Target, a chemotaxis protein from Rhodoblastus: MRKNILAAASGAILALSPMAFAHPADKYIAKAMLMTAAADVTFDSKHAFEEFNMGRGKFLTGMTGNIYVFCFNAADGKFVAQGNVNAKDLLGTDVRALKDPTGKAYGEEIYAAGQKEGVIGEVTYMFGKPTDPKPAHKTSYVTRVNADYACGVGYYD
Starting design, a minibinder of 94 residues: MSSSKYSRILSLDVDPEKGIQRMAYRHGETGRYYLITYNLETDEQKIEELKDPNDPILKELKEYIEKHPPKDRNRASLYKYIDKKIAAVEALEE

A model of the two together, with the target as the first chain:
Amino acid sequence: MRKNILAAASGAILALSPMAFAHPADKYIAKAMLMTAAADVTFDSKHAFEEFNMGRGKFLTGMTGNIYVFCFNAADGKFVAQGNVNAKDLLGTDVRALKDPTGKAYGEEIYAAGQKEGVIGEVTYMFGKPTDPKPAHKTSYVTRVNADYACGVGYYD
Amino acid sequence: MSSSKYSRILSLDVDPEKGIQRMAYRHGETGRYYLITYNLETDEQKIEELKDPNDPILKELKEYIEKHPPKDRNRASLYKYIDKKIAAVEALEE
Repeated sequence: MRKNILAAASGAILALSPMAFAHPADKYIAKAMLMTAAADVTFDSKHAFEEFNMGRGKFLTGMTGNIYVFCFNAADGKFVAQGNVNAKDLLGTDVRALKDPTGKAYGEEIYAAGQKEGVIGEVTYMFGKPTDPKPAHKTSYVTRVNADYACGVGYYD
Repeated sequence: MSSSKYSRILSLDVDPEKGIQRMAYRHGETGRYYLITYNLETDEQKIEELKDPNDPILKELKEYIEKHPPKDRNRASLYKYIDKKIAAVEALEE
């Protein structure tokens, strides 16, 4: 039997289940956002980073509003863009220093993935959401965008 | 002549249920226009040349290019991959 929440007109709130939030669409939205971000950085990097840093419009979306862009200088690892309102303190810092609450040195994995052209790496770690700073499981797609920058976009599952 | 040697790309739409992203692309060296259908699950790309001057997708990309002249000289690594796929498709059409 299908679980159709439309059959309960006044019970629509009760249809919000954890399984409805683990939607495969977010992984596709994140990867597509990375492709769009890569184009914009190459076109006008200063403007692109301003858009990413505002964390709105086409660079803040997803089923729960927790998909955003980050970028770093490919050589020195310093963040130049961060769309997560709860992570603005990362701007100007070296991604390689980052460890999550489990002790995983995920920033080094992100940096390494950002050295690879034409390949999208996946890095998993615990990180705070724009909507909830408590660390949650995140998977980021990361790639070298051009000679100067690497970018990533993640989704929470 | 279309004076820009830069390839230009515009994301048209994303279908998150089907995992498909459509992008309009102008090849900087040839000046030809393409529709790229990107499979977000498999990373496969379908490439179709846009030859109809009245195609709404072609018109949308031309308008975007006019409004957004390039400010940087860096080419995206993504463009290298797309250009390689285009060359492969066009070689088969010989």

The structures and the binding effects described here were all computed; none was measured in a laboratory. The site on the target was built mainly from helical residues between A25 and S45. One end of it offered two lysines, K27 and K31, beside the aromatic ring of Y28. Further along lay a mostly apolar stretch with A32, M35, A38, A39, T42 and F43, with T36 as a polar point within it. The acidic residues D44 and E117 and the strand from T143 to N146 bordered the far end. The starting binder met this surface with its first two strands, the loop around L40 and E41, and a long loop from P69 to K80. Each variant was built on the best design so far, and its mutations were kept only if the prediction improved.

The first variant carried L40→I, in the loop facing the target's lysine-rich end. It was predicted to bind far more weakly. In the starting design, the side chain of L40 lay against Y28, K31 and A32 of the target, while its backbone hydrogen-bonded to K31. The variant's pose was not predicted with confidence, so its new contacts cannot be read. Isoleucine is as greasy as leucine but branches closer to the backbone, so the shape of the side chain probably mattered here.

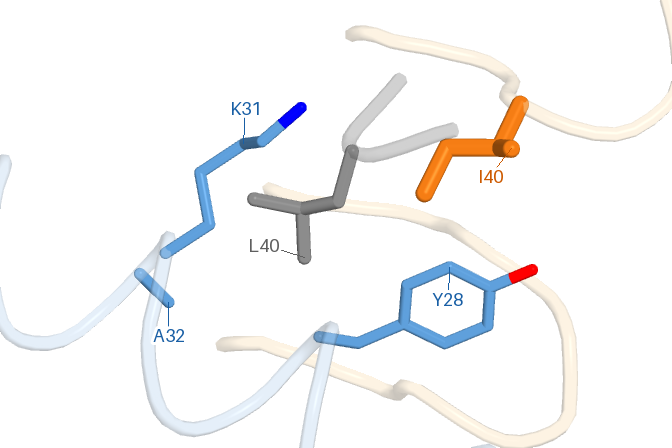
The L40→I mutation laid onto the earlier design's pose, with the old side chain in gray, the new one in orange and target residues Y28, K31 and A32 in blue. Only one of the repeated predictions is pictured each time, with dashes for its possible hydrogen bonds; the description keeps to bonds found in a majority of the models.

The next variant placed a side chain where there had been none, with G19→L on the second strand. By the score it was inferior to the best design so far. G19 had only grazed Y28 of the target, whereas L19 lay firmly against it, and the binder's S11 gained a hydrogen bond to T36. In exchange, P16 lost its contacts with A25 and I29, and E41 lost its salt bridge with K27. The added bulk probably cost more at these neighboring contacts than it earned on Y28.

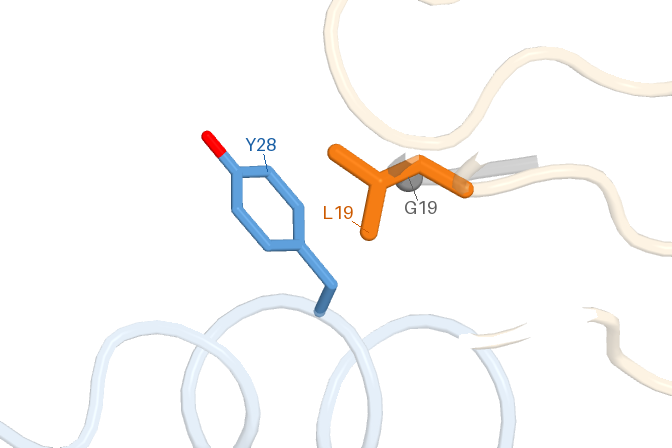
The G19→L mutation beside target residue Y28.

In another variant, the loop residue beside L40 was changed by E41→Y. Predicted affinity fell sharply. E41 had formed a salt bridge with K27 of the target, and it had both hydrogen-bonded to Y28 and rested against it. No reliable pose was available for Y41. Tyrosine is aromatic but carries no negative charge, so the loss of a partner for K27 offers a likely reason.

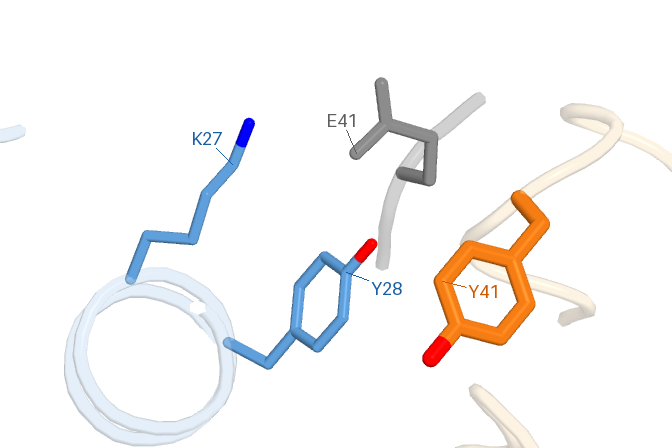
The E41→Y mutation laid onto the earlier design's pose, with target residues K27 and Y28.

The mutation P69→Y then altered the start of the binder's long loop. This variant, too, was far inferior by the score. Both the proline and the tyrosine only skimmed F43 of the target, so the direct contact explains little. The pose moved, however: K71 lost its backbone pairing with F43 and its contact with D44, and P16 came away from I29. A new contact between the binder's Y81 and M35 did not compensate. Tyrosine is larger and less rigid than proline, which may have disturbed the loop.

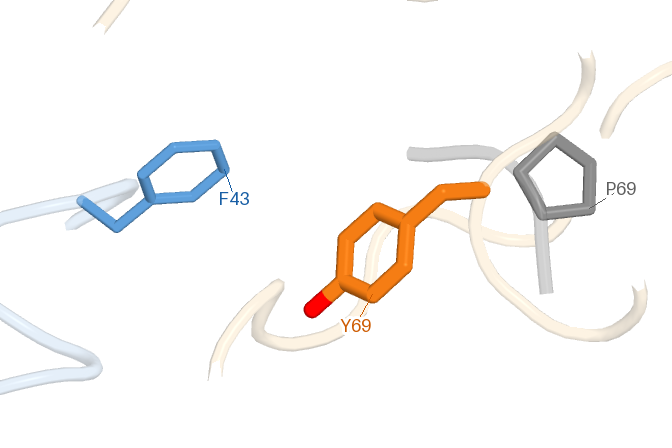
The P69→Y mutation near target residue F43, with the old binder laid onto the new pose.

The first strand was changed next, by S11→T. The variant was superior by the score and became the best design so far, so T11 was carried forward. S11 had sat close to T36 of the target without a firm contact; T11 formed a hydrogen bond to it. The binder's D72 also no longer sat close to the like-charged D44. Threonine keeps serine's hydroxyl and adds a methyl group, and that extra size may have helped it to engage T36.

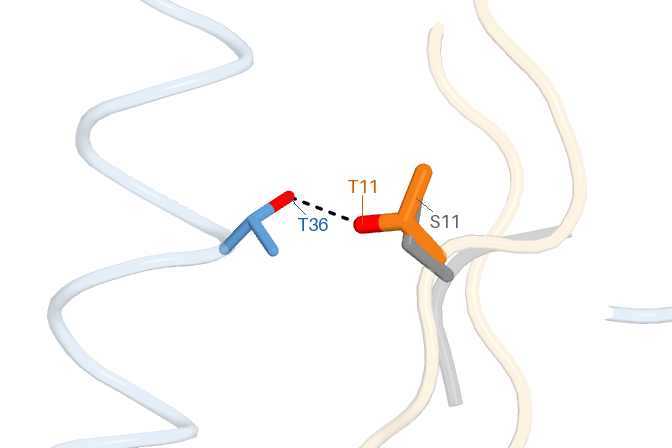
The S11→T mutation at target residue T36, with the old binder laid onto the new pose.

On the same strand, V14→F exchanged a modest apolar side chain for a large aromatic one. Predicted affinity dropped by a wide margin. V14 had rested on A32 of the target, and F14 reached Y28 and I29 as well. More contact therefore did not mean a better prediction. The ring was probably too bulky for a place that valine already filled.

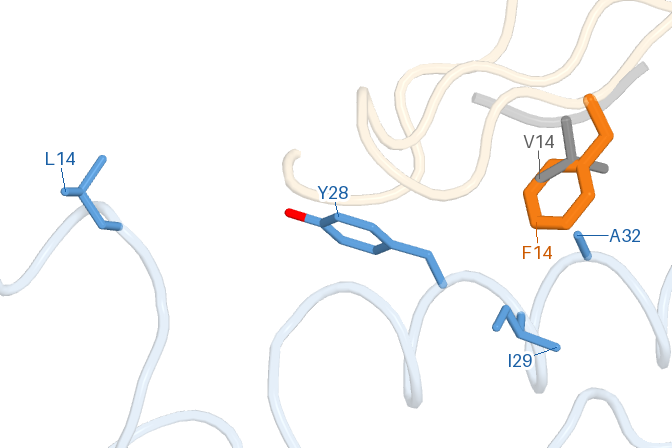
The V14→F mutation with target residues L14, Y28, I29 and A32.

K46→E reversed a charge on the binder's fourth strand. The score barely moved, and the best design so far was retained. Neither the lysine nor the glutamate kept a steady contact with the target. With no partner in reach, the change of charge apparently had little to act on.

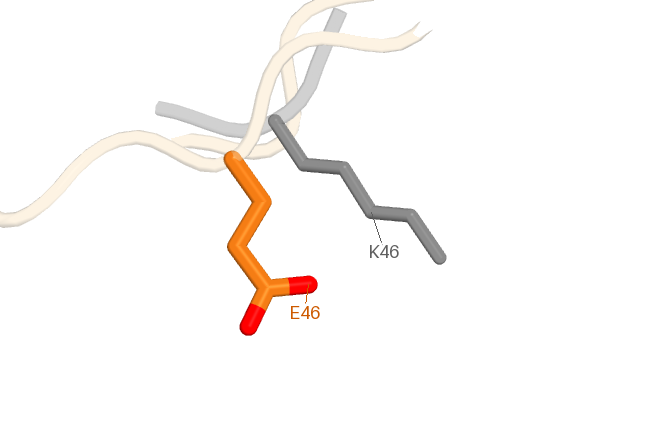
The K46→E mutation, with no target residue close enough to be drawn.

L12→F, on the first strand, also concerned a residue without a steady contact on the target. Here the variant was predicted to bind much more weakly. F12 made no steady contact either, so the interface does not explain the loss. The larger ring may have upset packing within the binder itself, though the contacts cannot confirm this.

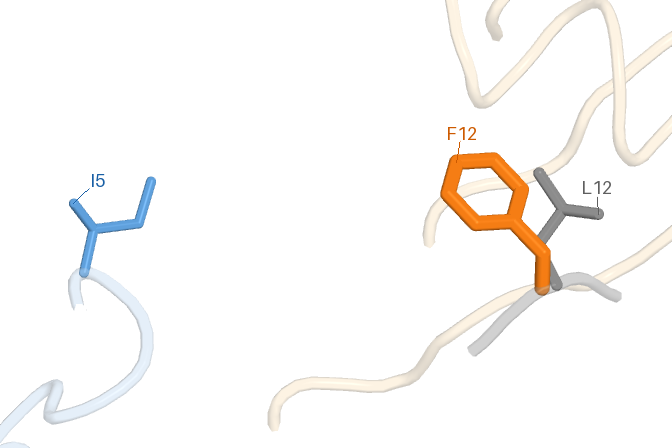
The L12→F mutation, with target residue I5 the nearest drawn.

T11→V then returned to the position facing T36. The variant was inferior by the score, and T11 stayed. The hydrogen bond to T36 disappeared, and V11 merely lay against that residue. Valine and threonine are close in size, but valine has no hydroxyl, so the lost polar contact probably accounts for the fall.

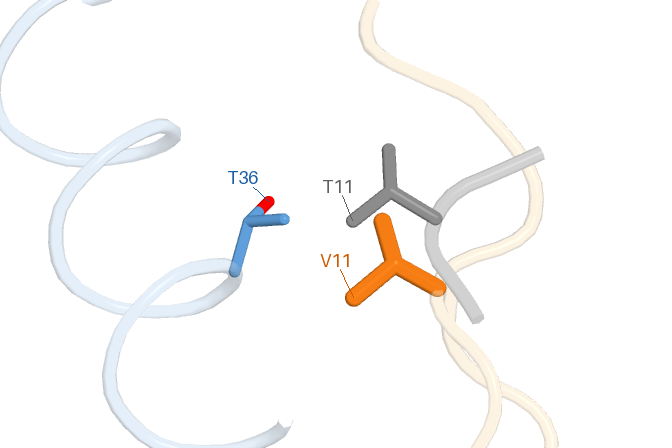
The T11→V mutation at target residue T36.

Y79→S removed an aromatic ring from the long loop. Predicted affinity was essentially unchanged, and the tyrosine was kept. Y79 had rested on T42 of the target, while S79 held no steady contact. That single contact seems to have contributed little in this design.

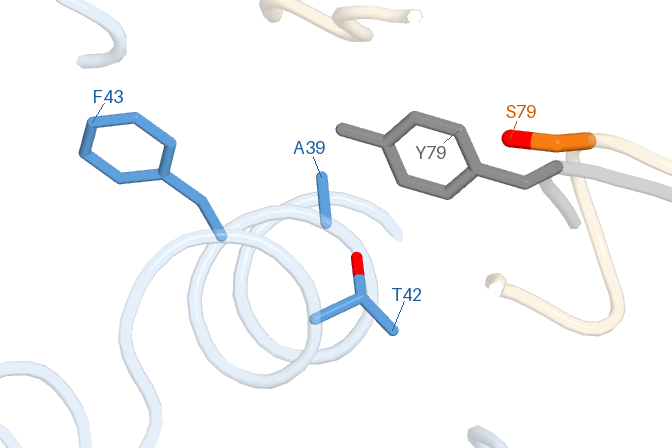
The Y79→S mutation near target residues A39, T42 and F43.

Two mutations were combined in the next variant, E41→L/S77→V. It was far inferior to the best design so far. E41 had its salt bridge with K27 and its contacts with Y28; S77, in the long loop, lay against E117 of the target. The pose was not reliable at either new residue. Leucine, like the tyrosine tried earlier, cannot offer K27 a negative charge, which may have contributed, but the variant does not separate the two mutations.

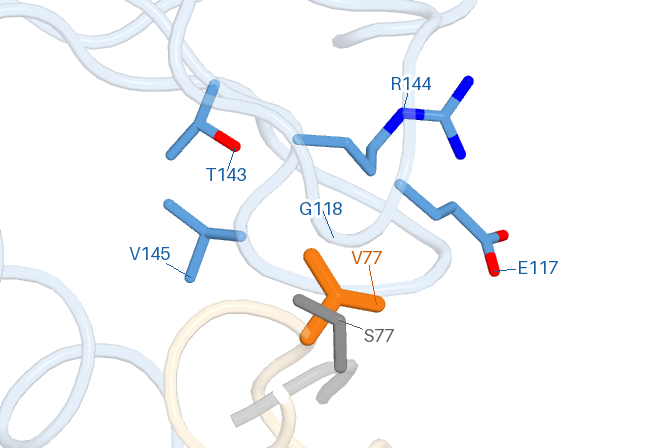
The S77→V mutation of the pair, with target residues E117, G118, T143, R144 and V145.

I57→R put a positive charge on the binder's first helix. The variant scored about level with the best design so far, and I57 remained. Neither residue held a steady contact with the target, although the pose shifted. The binder's Y64 came to rest on F43 and R73 formed a salt bridge with D148, while N74 lost its hydrogen bond to D148. These gains and losses may roughly have cancelled.

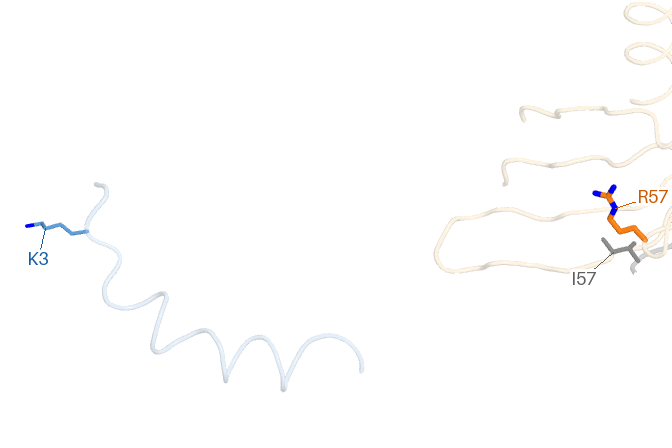
The I57→R mutation, with target residue K3 the nearest drawn.

P16→E introduced a charge into the loop between the first two strands. Predicted affinity fell. P16 had covered A25 and I29 of the target, whereas E16 touched only I29. A charged side chain is probably a poorer match than proline for these two apolar residues.

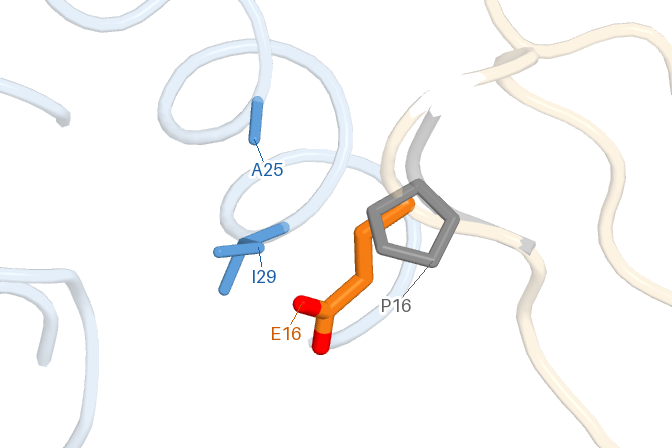
The P16→E mutation at target residues A25 and I29, with the old binder laid onto the new pose.

The following variant joined T11→I/Q21→I, on neighboring strands. It was predicted to bind far more weakly. T11 gave up its hydrogen bond to T36 and, as isoleucine, only lay against it. Q21 had used its side chain to hydrogen-bond to T36 and to the backbone of A32; I21 kept only the apolar contact with A32. Losing polar groups near T36 probably hurt, in line with T11→V, but the share due to Q21→I is unknown.

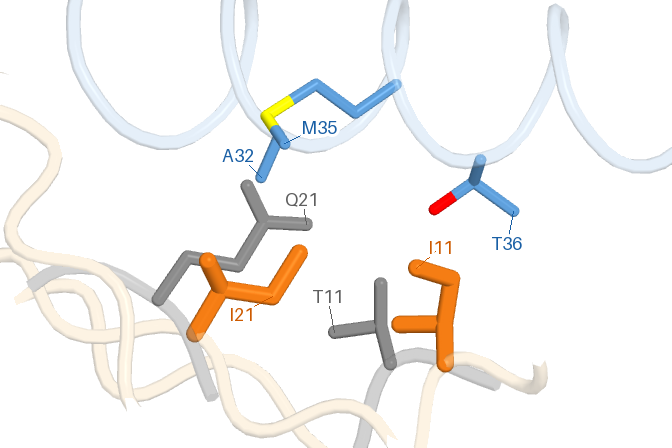
The T11→I and Q21→I mutations with target residues A32, M35 and T36.

P69→M replaced the loop proline with a flexible side chain. The variant was far inferior by the score. M69 grazed F43 of the target just as P69 had, so the contacts give no explanation. Since tyrosine had also failed to improve on proline, the rigidity of proline may be useful to this loop.

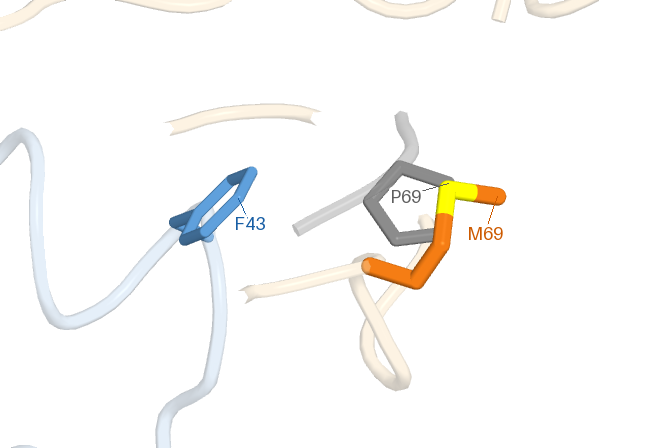
The P69→M mutation near target residue F43, with the old binder laid onto the new pose.

R75→K/A76→L changed two adjacent residues in the long loop. Together they were predicted to bind more tightly, and both were carried forward. Residue 75 made only light contact before and after. A76 had touched T42 of the target, while L76 covered A38, T42 and V145. Elsewhere, the side chains of S77 and Y81 gained hydrogen bonds to the backbones of V145 and E117, though D72 again sat near the like-charged D44. The larger apolar surface of leucine is a plausible source of the gain, but neither mutation was tested alone.

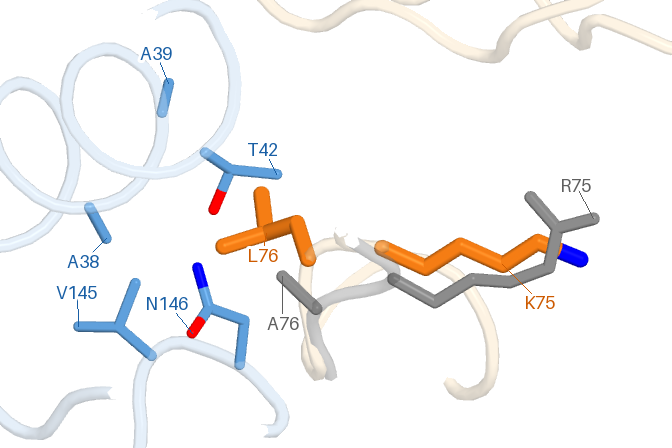
The R75→K and A76→L mutations with target residues A38, A39, T42, V145 and N146.

K46→E/S77→D paired the earlier charge reversal with a new acid in the long loop. Predicted affinity fell steeply. E46 again had no steady contact. S77 had paired with V145 through its backbone and its side chain; D77 lost both bonds and sat near E117, which is also negative. The pose shifted, and K71 and D72 lost their backbone pairing with F43. Because K46→E alone had been almost neutral in an earlier design, S77→D probably caused most of the loss, with charge repulsion a likely part of it.

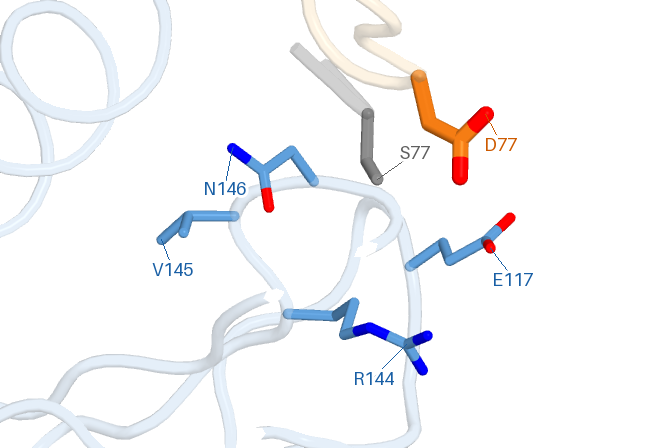
The S77→D mutation of the pair, with target residues E117, R144, V145 and N146.

I9→V trimmed an apolar side chain on the first strand. The variant was superior by the score, and V9 was kept. Both residues only brushed A39 of the target, so the direct contact does not account for the gain. The pose shifted: M23 came to rest on M35, D72 on F43, and N74 hydrogen-bonded to N146. Against this, Q21 lost its bond to the backbone of A32, and L76 its contact with V145. The cause remains unclear.

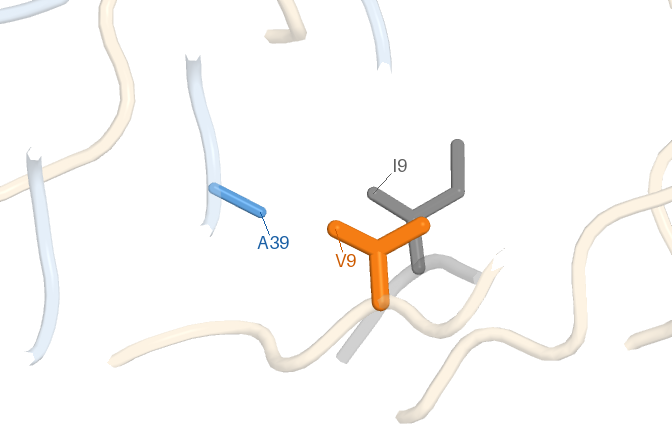
The I9→V mutation near target residue A39.

That variant was the best design overall, predicted to bind far more tightly than the start. It carried I9→V, S11→T, R75→K and A76→L.

Final design: MSSSKYSRVLTLDVDPEKGIQRMAYRHGETGRYYLITYNLETDEQKIEELKDPNDPILKELKEYIEKHPPKDRNKLSLYKYIDKKIAAVEALEE

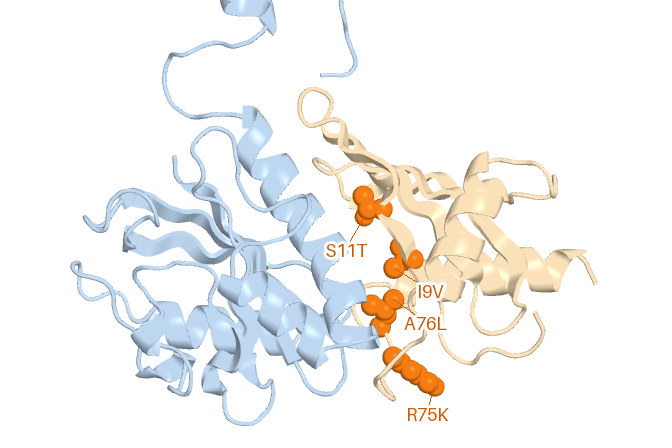
The whole final complex, with the target in pale blue, the binder in pale orange and the side chains that differ from the start as orange spheres.

Taken together, the predictions favored a binder that matched each part of this site in kind. At the target's lysine-rich end, they favored leucine at position 40 and an acid at 41, facing K27; D43, which was never varied, formed a salt bridge with K31. Beside A25, I29 and A32, they favored proline at 16 and valine at 14, and no added bulk at 19. Facing T36, threonine at 11 surpassed both serine and valine, which suggests that a hydroxyl and a methyl group were useful together. Glutamine at 21 also bonded to T36, but it was replaced only alongside T11.

In the long loop, proline at 69 was favored over both larger residues tried. Leucine at 76 suited the apolar patch around A38 and T42, though its benefit was seen only together with K75. A small, uncharged polar residue at 77 appeared suitable beside E117, and K80, also never varied, met that acid with a salt bridge. The predictions advised against an acid near E117, a charge over A25 and I29, and a large ring at 14. They also advised against phenylalanine at 12, even though that residue did not steadily touch the target. Positions 46, 57 and 79 tolerated the single changes tried.